# Fitting a minibinder to the strands of YejF

The surface this binder covered was a broad stretch of beta strands, rich in hydrophobic side chains and bordered by helices and loops carrying charged ones. It belonged to YejF, the ATPase subunit of a bacterial ABC transporter for microcin C.

The target sequence, possibly a single domain of the protein: MRRRMQIVFQDPYAALNPRMRVKQILTEPFEIHGERPPAGLASRLKGMLLTVGLDESALERFPHEFSGGQRQRINIARALALRPEFVVLDEPVSALDVSVGAQVVNLLRELQREYGLTYLFISHSMPLVRYLCDRVAVMQRGRLVELGECEQVCEAPREEYTRRLIAATPEMPAAM

The starting minibinder, 64 residues long: PSEELLEFLKEVADHLYENALKGGPLEKIIATTAKGKLFGFIAEIESKETALAIQEEAVRQIEQ

A model of the two together, with the target as the first chain:
């Protein structure tokens, strides 16, 4: 049981039970942990949806009635239900087009600032790293090879290993 | 880091390694600090030990 630590999986279609309404999906963390929201469940669920930019009408719908970006917002709301301190997001936007993915990432940044969350994002997207990160560490075989400002490391790497690694990684447009 | 966090990080490291076996070894990990700064990791994941080391370094950077 990890109330303080949560993993959000990459595939929102696989992560949300398609036979459950959103109301049931968002209620599940409270049922599993035996927790009752102080102001009542209905108020808590409405608040969770508003936090991720959805309105309460979403509660009565099933996952297939939403876009991929909306399903990921629902998945994020579920992951934050018990107010964790630490969240691992495994490829949170890889199934989304670039503009929709950027919206989800911006939401996550707003939530981080507002609630003081710690995220670890797992991603294959170099444009995402360039868009989001202030600093970047390059590691080889568990050792720190280079650490610096994201722009410097990505655009003007100081270490030969970093230079080779970035050159071998296909760059995607930074349209986000 | 607490024992609870270390156990969680081992779980994440196993997941990272399994993904690397399927999709190739290069992973990018993005972490945030409490102040909203984002810290990225670019690494090759060739073993579970490397995946765990990246997670441990991510936690050290977050705690700074």
């Amino acid at each position: 049981m990890r109330r303080r630590m949560q993993i959000v999986f990459q595939d929102p279609y696989a992560a949300l039970n398609p036979r459950m309404r959103v109301k049931q999906i968002l209620t599940e963390p409270f049922e599993i942990h035996g927790e009752r929201p102080p102001a009542g469940l209905a108020s808590r669920l409405k608040g969770m949806l508003l936090t991720v930019g959805l309105d309460e009408s979403a509660l009565e719908r099933f996952p297939h009635e939403f876009s991929g970006g909306q399903r990921q917002r629902i998945n994020i709301a579920r992951a934050l239900a018990l107010r964790p301190e630490f969240v691992v997001l495994d490829e949170p936007v890889s199934a989304l087009d670039v503009s929709v993915g950027a919206q989800v990432v911006n939401l996550l940044r707003e939530l981080q600032r507002e609630y003081g969350l710690t995220y670890l994002f797992i991603s294959h997207s170099m444009p995402l790293v360039r868009y989001l990160c202030d600093r970047v560490a390059v590691m080889q075989r568990g050792r720190l090879v280079e650490l610096g400002e994201c722009e410097q490391v990505c655009e003007a790497p100081r270490e030969e290993y970093t230079r080779r690694l970035i050159a071998a990684t296909p760059e995607m447009p930074a349209a986000m | 880091p607490s024992e609870e966090l270390l156990e969680f990080l081992k779980e994440v490291a196993d997941h990272l390694y399994e993904n690397a076996l399927k999709g190739g070894p290069l992973e990018k990990i993005i972490a945030t600090t409490a102040k909203g700064k984002l810290f990225g990791f670019i690494a090759e994941i060739e073993s579970k030990e490397t995946a765990l080391a990246i997670q441990e370094e991510a936690v050290r950077q977050i705690e700074q």

The binder met this surface with two helices and two strands. All structures and outcomes here came from computational prediction, not from measurement. Each mutant was built on the best design so far, called the reference, and compared with it.

## The first strand and first helix

The first mutant was Ile30→Thr/Gly36→Ser. Ile30, in the binder's first strand, had rested against the target's Phe121, while Gly36, in the second strand, had grazed the target's Arg109, Gln112 and Asp134. The modelled interaction became weaker, and the starting design remained the reference. The mutant could not be placed reliably on the target, so its contacts offered no explanation.

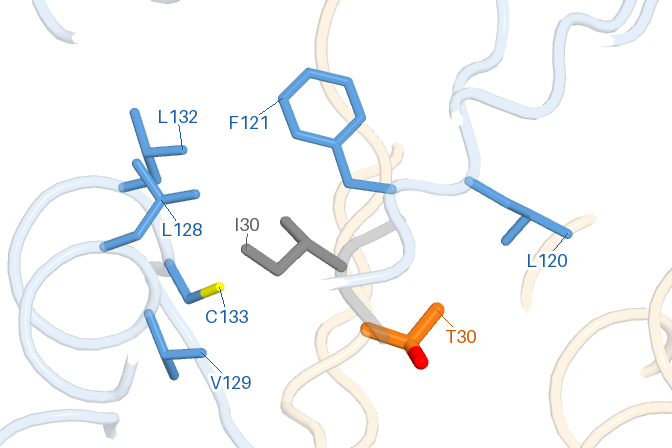
Ile30→Thr, overlaid on the reference pose near target Phe121, Leu128 and Leu132, with the old side chain in gray, the new one in orange and target residues in blue. Dashes in these pictures mark polar contacts in a single prediction; the description keeps to bonds found in a majority of the models.

Leu16→Arg replaced a leucine in the first helix that had leaned on the target's Ile122. This weakened the modelled interaction and was dropped. No dependable binding position emerged, but a long, charged side chain was probably a poor substitute beside a hydrophobic isoleucine.

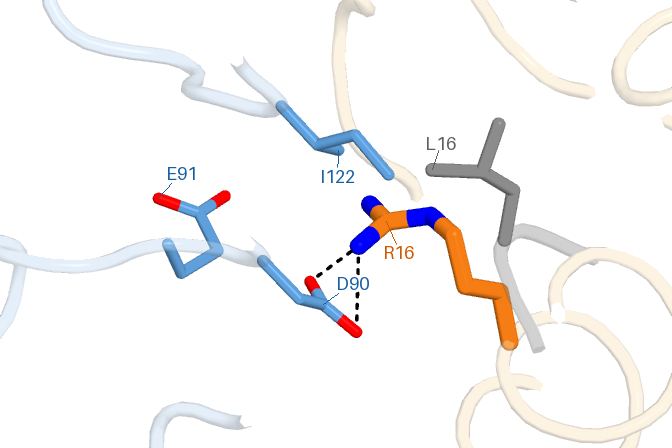
Leu16→Arg beside target Asp90, Glu91 and Ile122.

## The loop and the second strand

Ala34→Phe enlarged a residue in the loop between the binder's strands, where alanine had lightly touched the target's Gln112. The predicted interaction held about level, and alanine stayed. The ring only brushed the target's Gln112 and Thr118, suggesting that it found no pocket to fill.

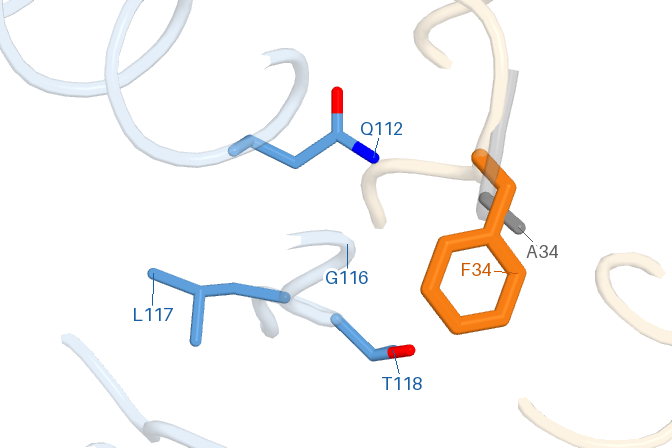
Ala34→Phe with target Gln112, Gly116, Leu117 and Thr118.

Gly36→Ser then appeared alone, at the position that had skimmed the target's Arg109, Gln112 and Asp134. The result was a weaker modelled interaction, with no reliable placement, and glycine was retained. Glycine fits tight spaces and backbone angles that other residues find difficult, and either property may have mattered. This mutation could have accounted for the earlier double mutant's decline, leaving the effect of threonine at binder position 30 unknown.

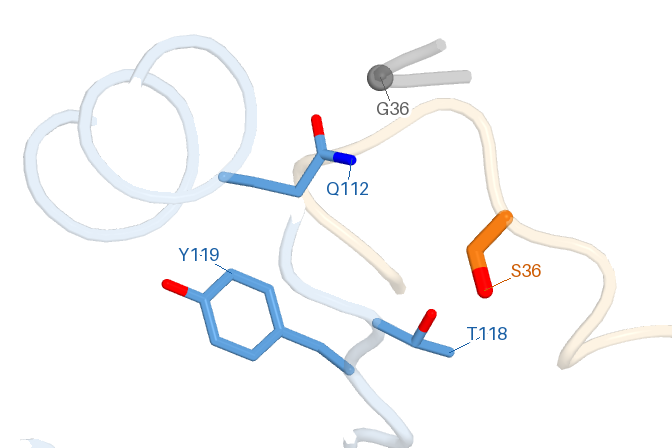
Gly36→Ser, overlaid on the reference pose near target Gln112, Thr118 and Tyr119.

Glu11→Trp/Phe39→Glu altered two separate regions. Glu11 in the first helix had formed a salt bridge with the target's Arg2, and Phe39 in the second strand had lain against the target's Arg135, Ala137 and Leu147. Predicted binding weakened, and the pair was discarded. The binder's position became uncertain. Removing a charge pair or putting a carboxylate on a largely hydrophobic patch could each have been responsible.

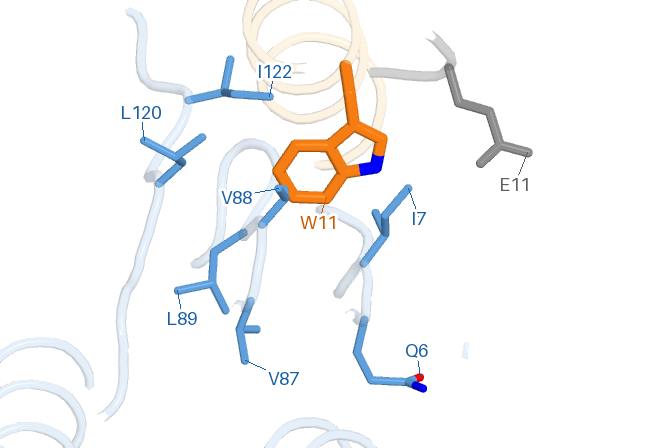
Glu11→Trp, overlaid on the reference pose with target Gln6, Ile7, Val88 and Leu120.

## Around the target's Met139

Ile54→Lys put a charge in the second helix, where isoleucine had contacted the target's Met139. The modelled interaction was about as strong as before, so the reference stood. The lysine found no lasting partner, and the binder shifted. Its Lys28 and Ile30 made backbone hydrogen bonds with the target's Met139 and Ala137, respectively, while its Leu38 lost contacts with the target's Leu132 and Asp134. Gains and losses may have cancelled.

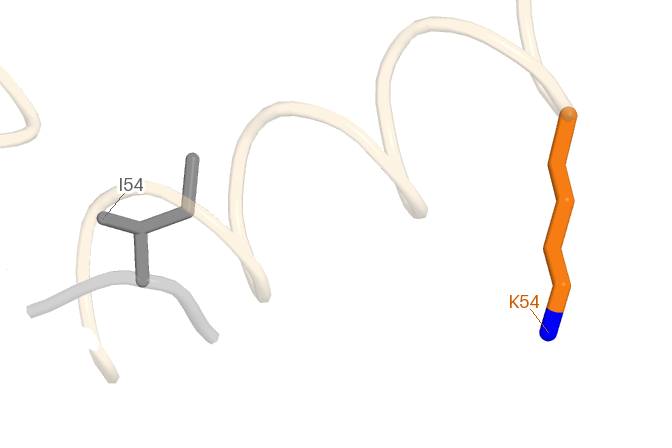
Ile54→Lys, with the earlier binder overlaid on the new pose and no target residue near enough to draw.

Lys37→Tyr/Ile42→Phe placed two aromatic rings on the second strand. Lys37 had scarcely reached the target's Asp134. Ile42 had nestled among the target's Met126, Val136 and Leu165, with its backbone bonded to Ala137 and Met139. Little changed in the strength of the modelled interaction, and neither mutation was kept. The tyrosine settled against Asp134, and the phenylalanine preserved the old contacts while reaching the target's Val129, Val138, Cys154 and Ile166. Elsewhere, binder Leu5 left target Phe86. There was apparently room for a ring, but the wider contact brought this pair no net benefit.

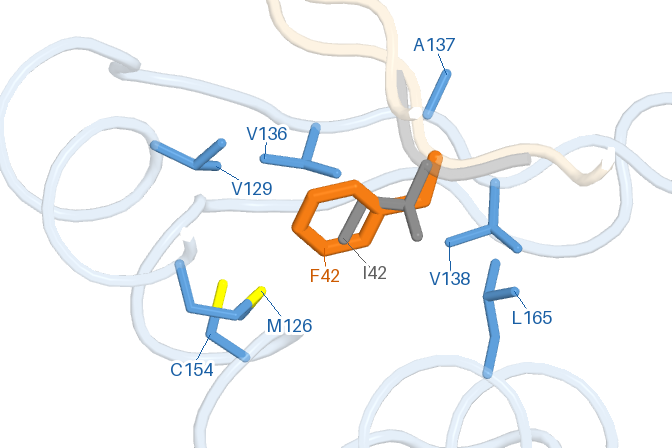
Ile42→Phe among target Met126, Val129, Val136, Val138, Cys154 and Leu165.

Glu27→Tyr/Phe41→Val changed one residue in each strand. Glu27 had made only glancing contact with the target's Ser123 and His124, while Phe41 had covered the target's Ala137 and Met139. The modelled interaction grew much stronger, and this mutant became the reference.

Tyr27 now lay against the target's Ile122, and Val41 retained the contact with Met139. In the binder's second helix, Gln55 reached target Leu120 and Val59 reached target Phe86, although Ala53 and Ile62 gave up contacts with target Gly142 and Thr118. A ring plausibly suited Ile122 better than a carboxylate, and the smaller valine may have let the helix settle differently. Neither mutation was tested alone, so the credit belonged to the pair.

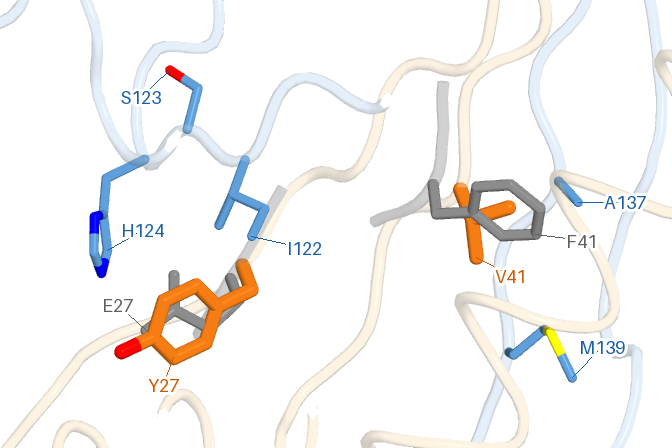
Glu27→Tyr/Phe41→Val with target Ile122, Ser123, His124, Ala137 and Met139.

## The contact face of the first helix

Leu16→Lys returned to the leucine beside the target's Ile122. Predicted binding became far weaker, and leucine stayed. The lysine formed a salt bridge with the target's Asp90, but binder His15 lost its hydrogen bond to that same aspartate, and binder Phe8 lost contact with target Phe86. Together with the arginine result, this suggested that a positive charge could not replace hydrophobic contact here, even with an acid nearby.

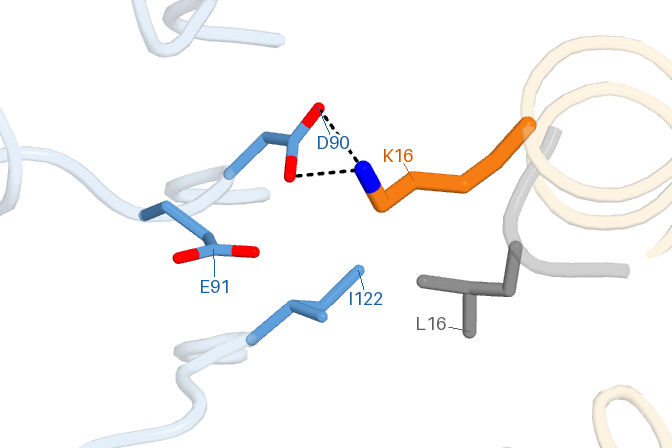
Leu16→Lys beside target Asp90, Glu91 and Ile122.

Leu9→Ile changed the shape of a side chain that had rested on the target's Phe86. The modelled interaction weakened sharply, and the mutation was set aside. Isoleucine held no consistent contact with the target, and other contacts rearranged, with binder Phe8 leaving target Gln6 and binder Ile54 leaving target Met139. Isoleucine branches closer to the backbone than leucine, which may have spoiled both its reach and its fit in the helix.

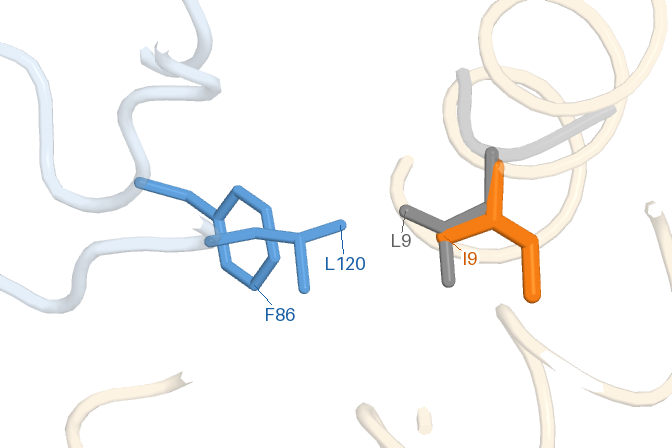
Leu9→Ile with target Phe86 and Leu120.

## Along the first strand

Thr33→Asn altered the end of the first strand, where the threonine's backbone had hydrogen-bonded to the target's Gln112. A much stronger modelled interaction made this the new reference. Asn33 itself only skimmed the target's Gln112, Leu117 and Thr118. Farther away, the backbone of binder Leu26 gained a hydrogen bond to target His124, and binder Ile29 met target Ile122, while binder Leu38 lost contacts with target Arg109, Cys133 and Asp134. The asparagine's own contacts did not explain the gain, which may have come from a reseating of the strand.

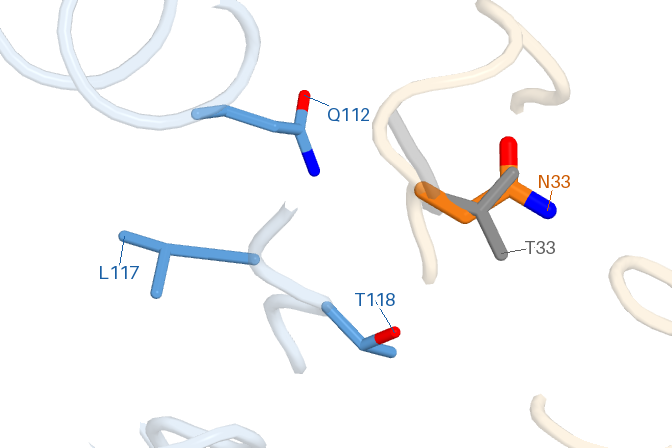
Thr33→Asn near target Gln112, Leu117 and Thr118.

Next came Ile30→Phe/Glu46→Ala. Ile30 had paired its backbone with the target's Phe121 and tucked its side chain among that residue, Leu128, Val129, Leu132 and Cys133. Glu46, in a loop, had touched the target's Arg141. The modelled interaction was far weaker, and both mutations were dropped. The phenylalanine kept the same partners, whereas the alanine had no stable one. Crowding by the ring or loss of the arginine contact could have been to blame.

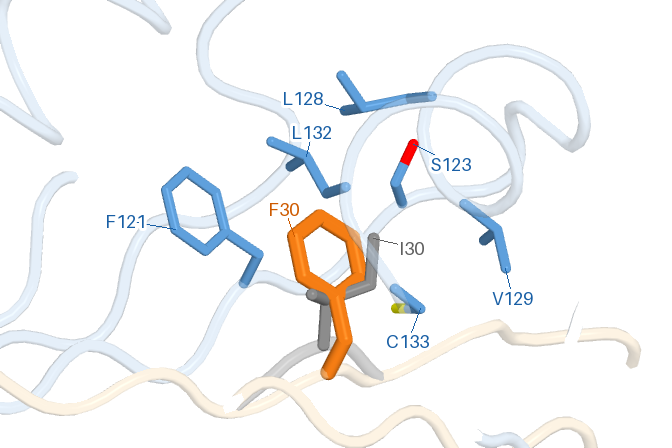
Ile30→Phe among target Phe121, Leu128, Val129, Leu132 and Cys133.

Ala31→Leu/Asn33→Gln enlarged two lightly engaged residues, the alanine near the target's Tyr119 and Leu120 and the asparagine near its Gln112, Leu117 and Thr118. Predicted binding fell steeply, leaving the reference unchanged. Leu31 contacted target Phe121 and Leu128 and bonded to the backbone of Phe121, while Gln33 met target Gln112. However, the contacts that binder Leu26 and Ile29 had gained with Asn33 disappeared. The strand may have slipped out of its favored alignment, though neither mutation could be singled out.

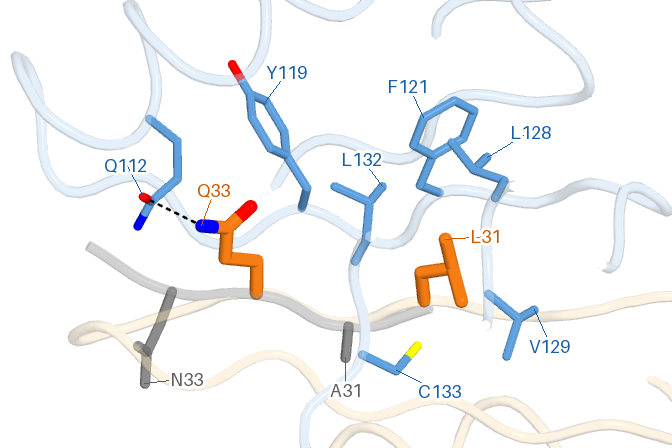
Ala31→Leu/Asn33→Gln with target Gln112, Tyr119, Phe121 and Leu128.

## Polar contacts and the strand edges

Glu4→Val/Glu44→Lys replaced two acids. Glu4 in the first helix had formed a salt bridge with the target's Arg4 and touched Met5. Glu44 in the second strand had hydrogen-bonded to the target's Tyr161 and touched Leu165. The pair weakened the modelled interaction and was not carried forward. Val4 contacted target Met1 and Met5, and Lys44 still lay against Leu165, but the salt bridge and hydrogen bond were gone. At least one of those polar links probably mattered.

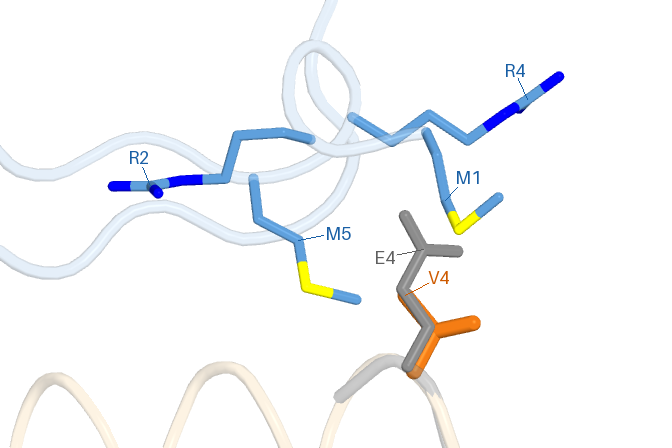
Glu4→Val beside target Met1, Arg2, Arg4 and Met5.

Leu38→Ser shortened a second-strand side chain that had rested against the target's Leu132. The modelled interaction strengthened, and the serine joined the reference. It hydrogen-bonded to the backbone of the target's Leu132 and Asp134, and to the Asp134 side chain. Binder Ile42 also gained contact with target Val136, while binder Thr32 lost some packing against target Tyr119 and Phe121. Leucine had already lost partners when Asn33 arrived, so a small hydroxyl probably made better use of the polar groups within reach.

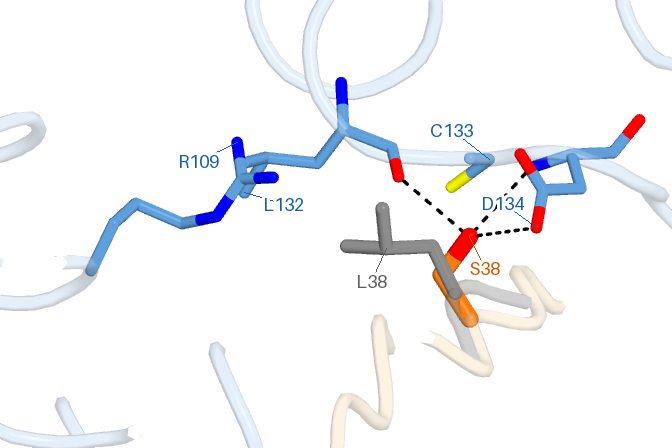
Leu38→Ser with target Arg109, Leu132, Cys133 and Asp134.

Ile29→Leu exchanged isomers at a first-strand position touching the target's Leu120 and Ile122. Predicted binding was essentially unchanged, and isoleucine remained. Leucine met the same residues, suggesting that this site was less particular about branching than binder position 9.

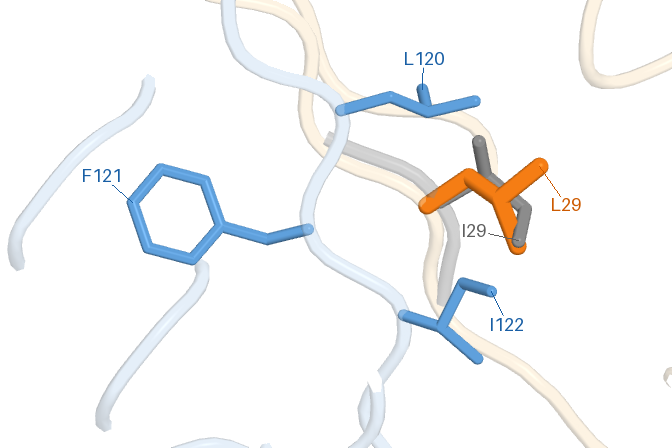
Ile29→Leu beside target Leu120, Phe121 and Ile122.

Thr32→Ala trimmed a first-strand residue that had hydrogen-bonded to the target's Gln112 through both side chain and backbone, and had paired with the backbone of target Tyr119. The modelled interaction came out weaker, so threonine was kept. Alanine made only faint contact with the target's Tyr119 and Leu120. Because the backbone bonds vanished too, threonine's hydroxyl and its preference for strands may both have helped hold this segment in place.

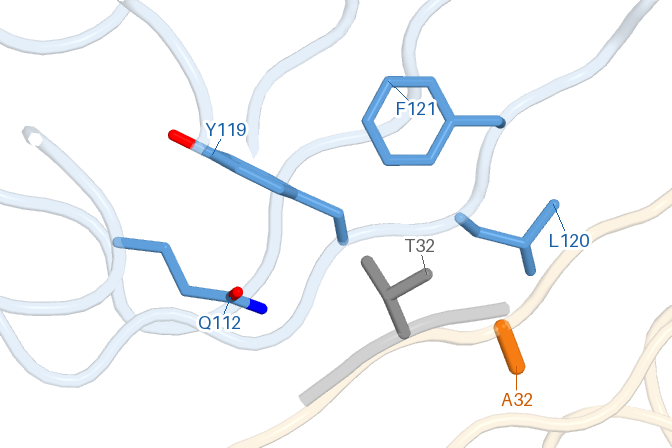
Thr32→Ala with target Gln112, Tyr119, Leu120 and Phe121.

## The interface as a whole

The best design carried Glu27→Tyr/Thr33→Asn/Leu38→Ser/Phe41→Val. Its interface was predicted with confidence, and its modelled interaction was far stronger than that of the starting design.

Its sequence: PSEELLEFLKEVADHLYENALKGGPLYKIIATNAKGKSFGVIAEIESKETALAIQEEAVRQIEQ

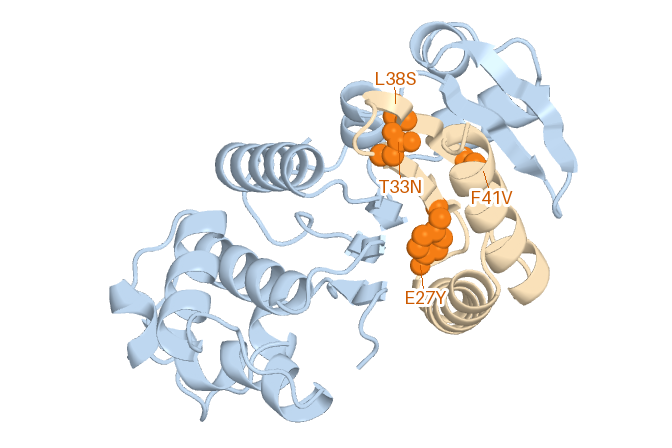
The final complex, with the target in pale blue, the binder in pale orange and the side chains that differ from the start as orange spheres.

The predictions favored a binder whose strands paired with the target's backbone, the first along Tyr119, Phe121 and Ser123 and the second along Arg135, Ala137 and Met139. Hydrophobic side chains accompanied that pairing at binder positions 29, 30, 39 and 42, and Tyr27 and Val41 were favored together. In the first helix, leucines at positions 9 and 16 suited the target's Phe86 and Ile122.

Near the loop between the strands, the preference was for small or polar binder residues: Thr32, Asn33, Gly36 and Ser38. Glutamates at binder positions 4, 11 and 44 supplied partners for the target's Arg4, Arg2 and Tyr161, although each was changed only in a double mutant.

The predictions argued against a positive charge at binder position 16, isoleucine at 9, alanine at 32 and serine at 36. Extra bulk at 30, 31 and 33 was disfavored in the combinations tried, and rings at 34, 37 and 42 brought no clear gain. Overall, they favored side chains that fitted the hydrophobic patches while keeping the strands aligned and hydrogen-bonded to the target.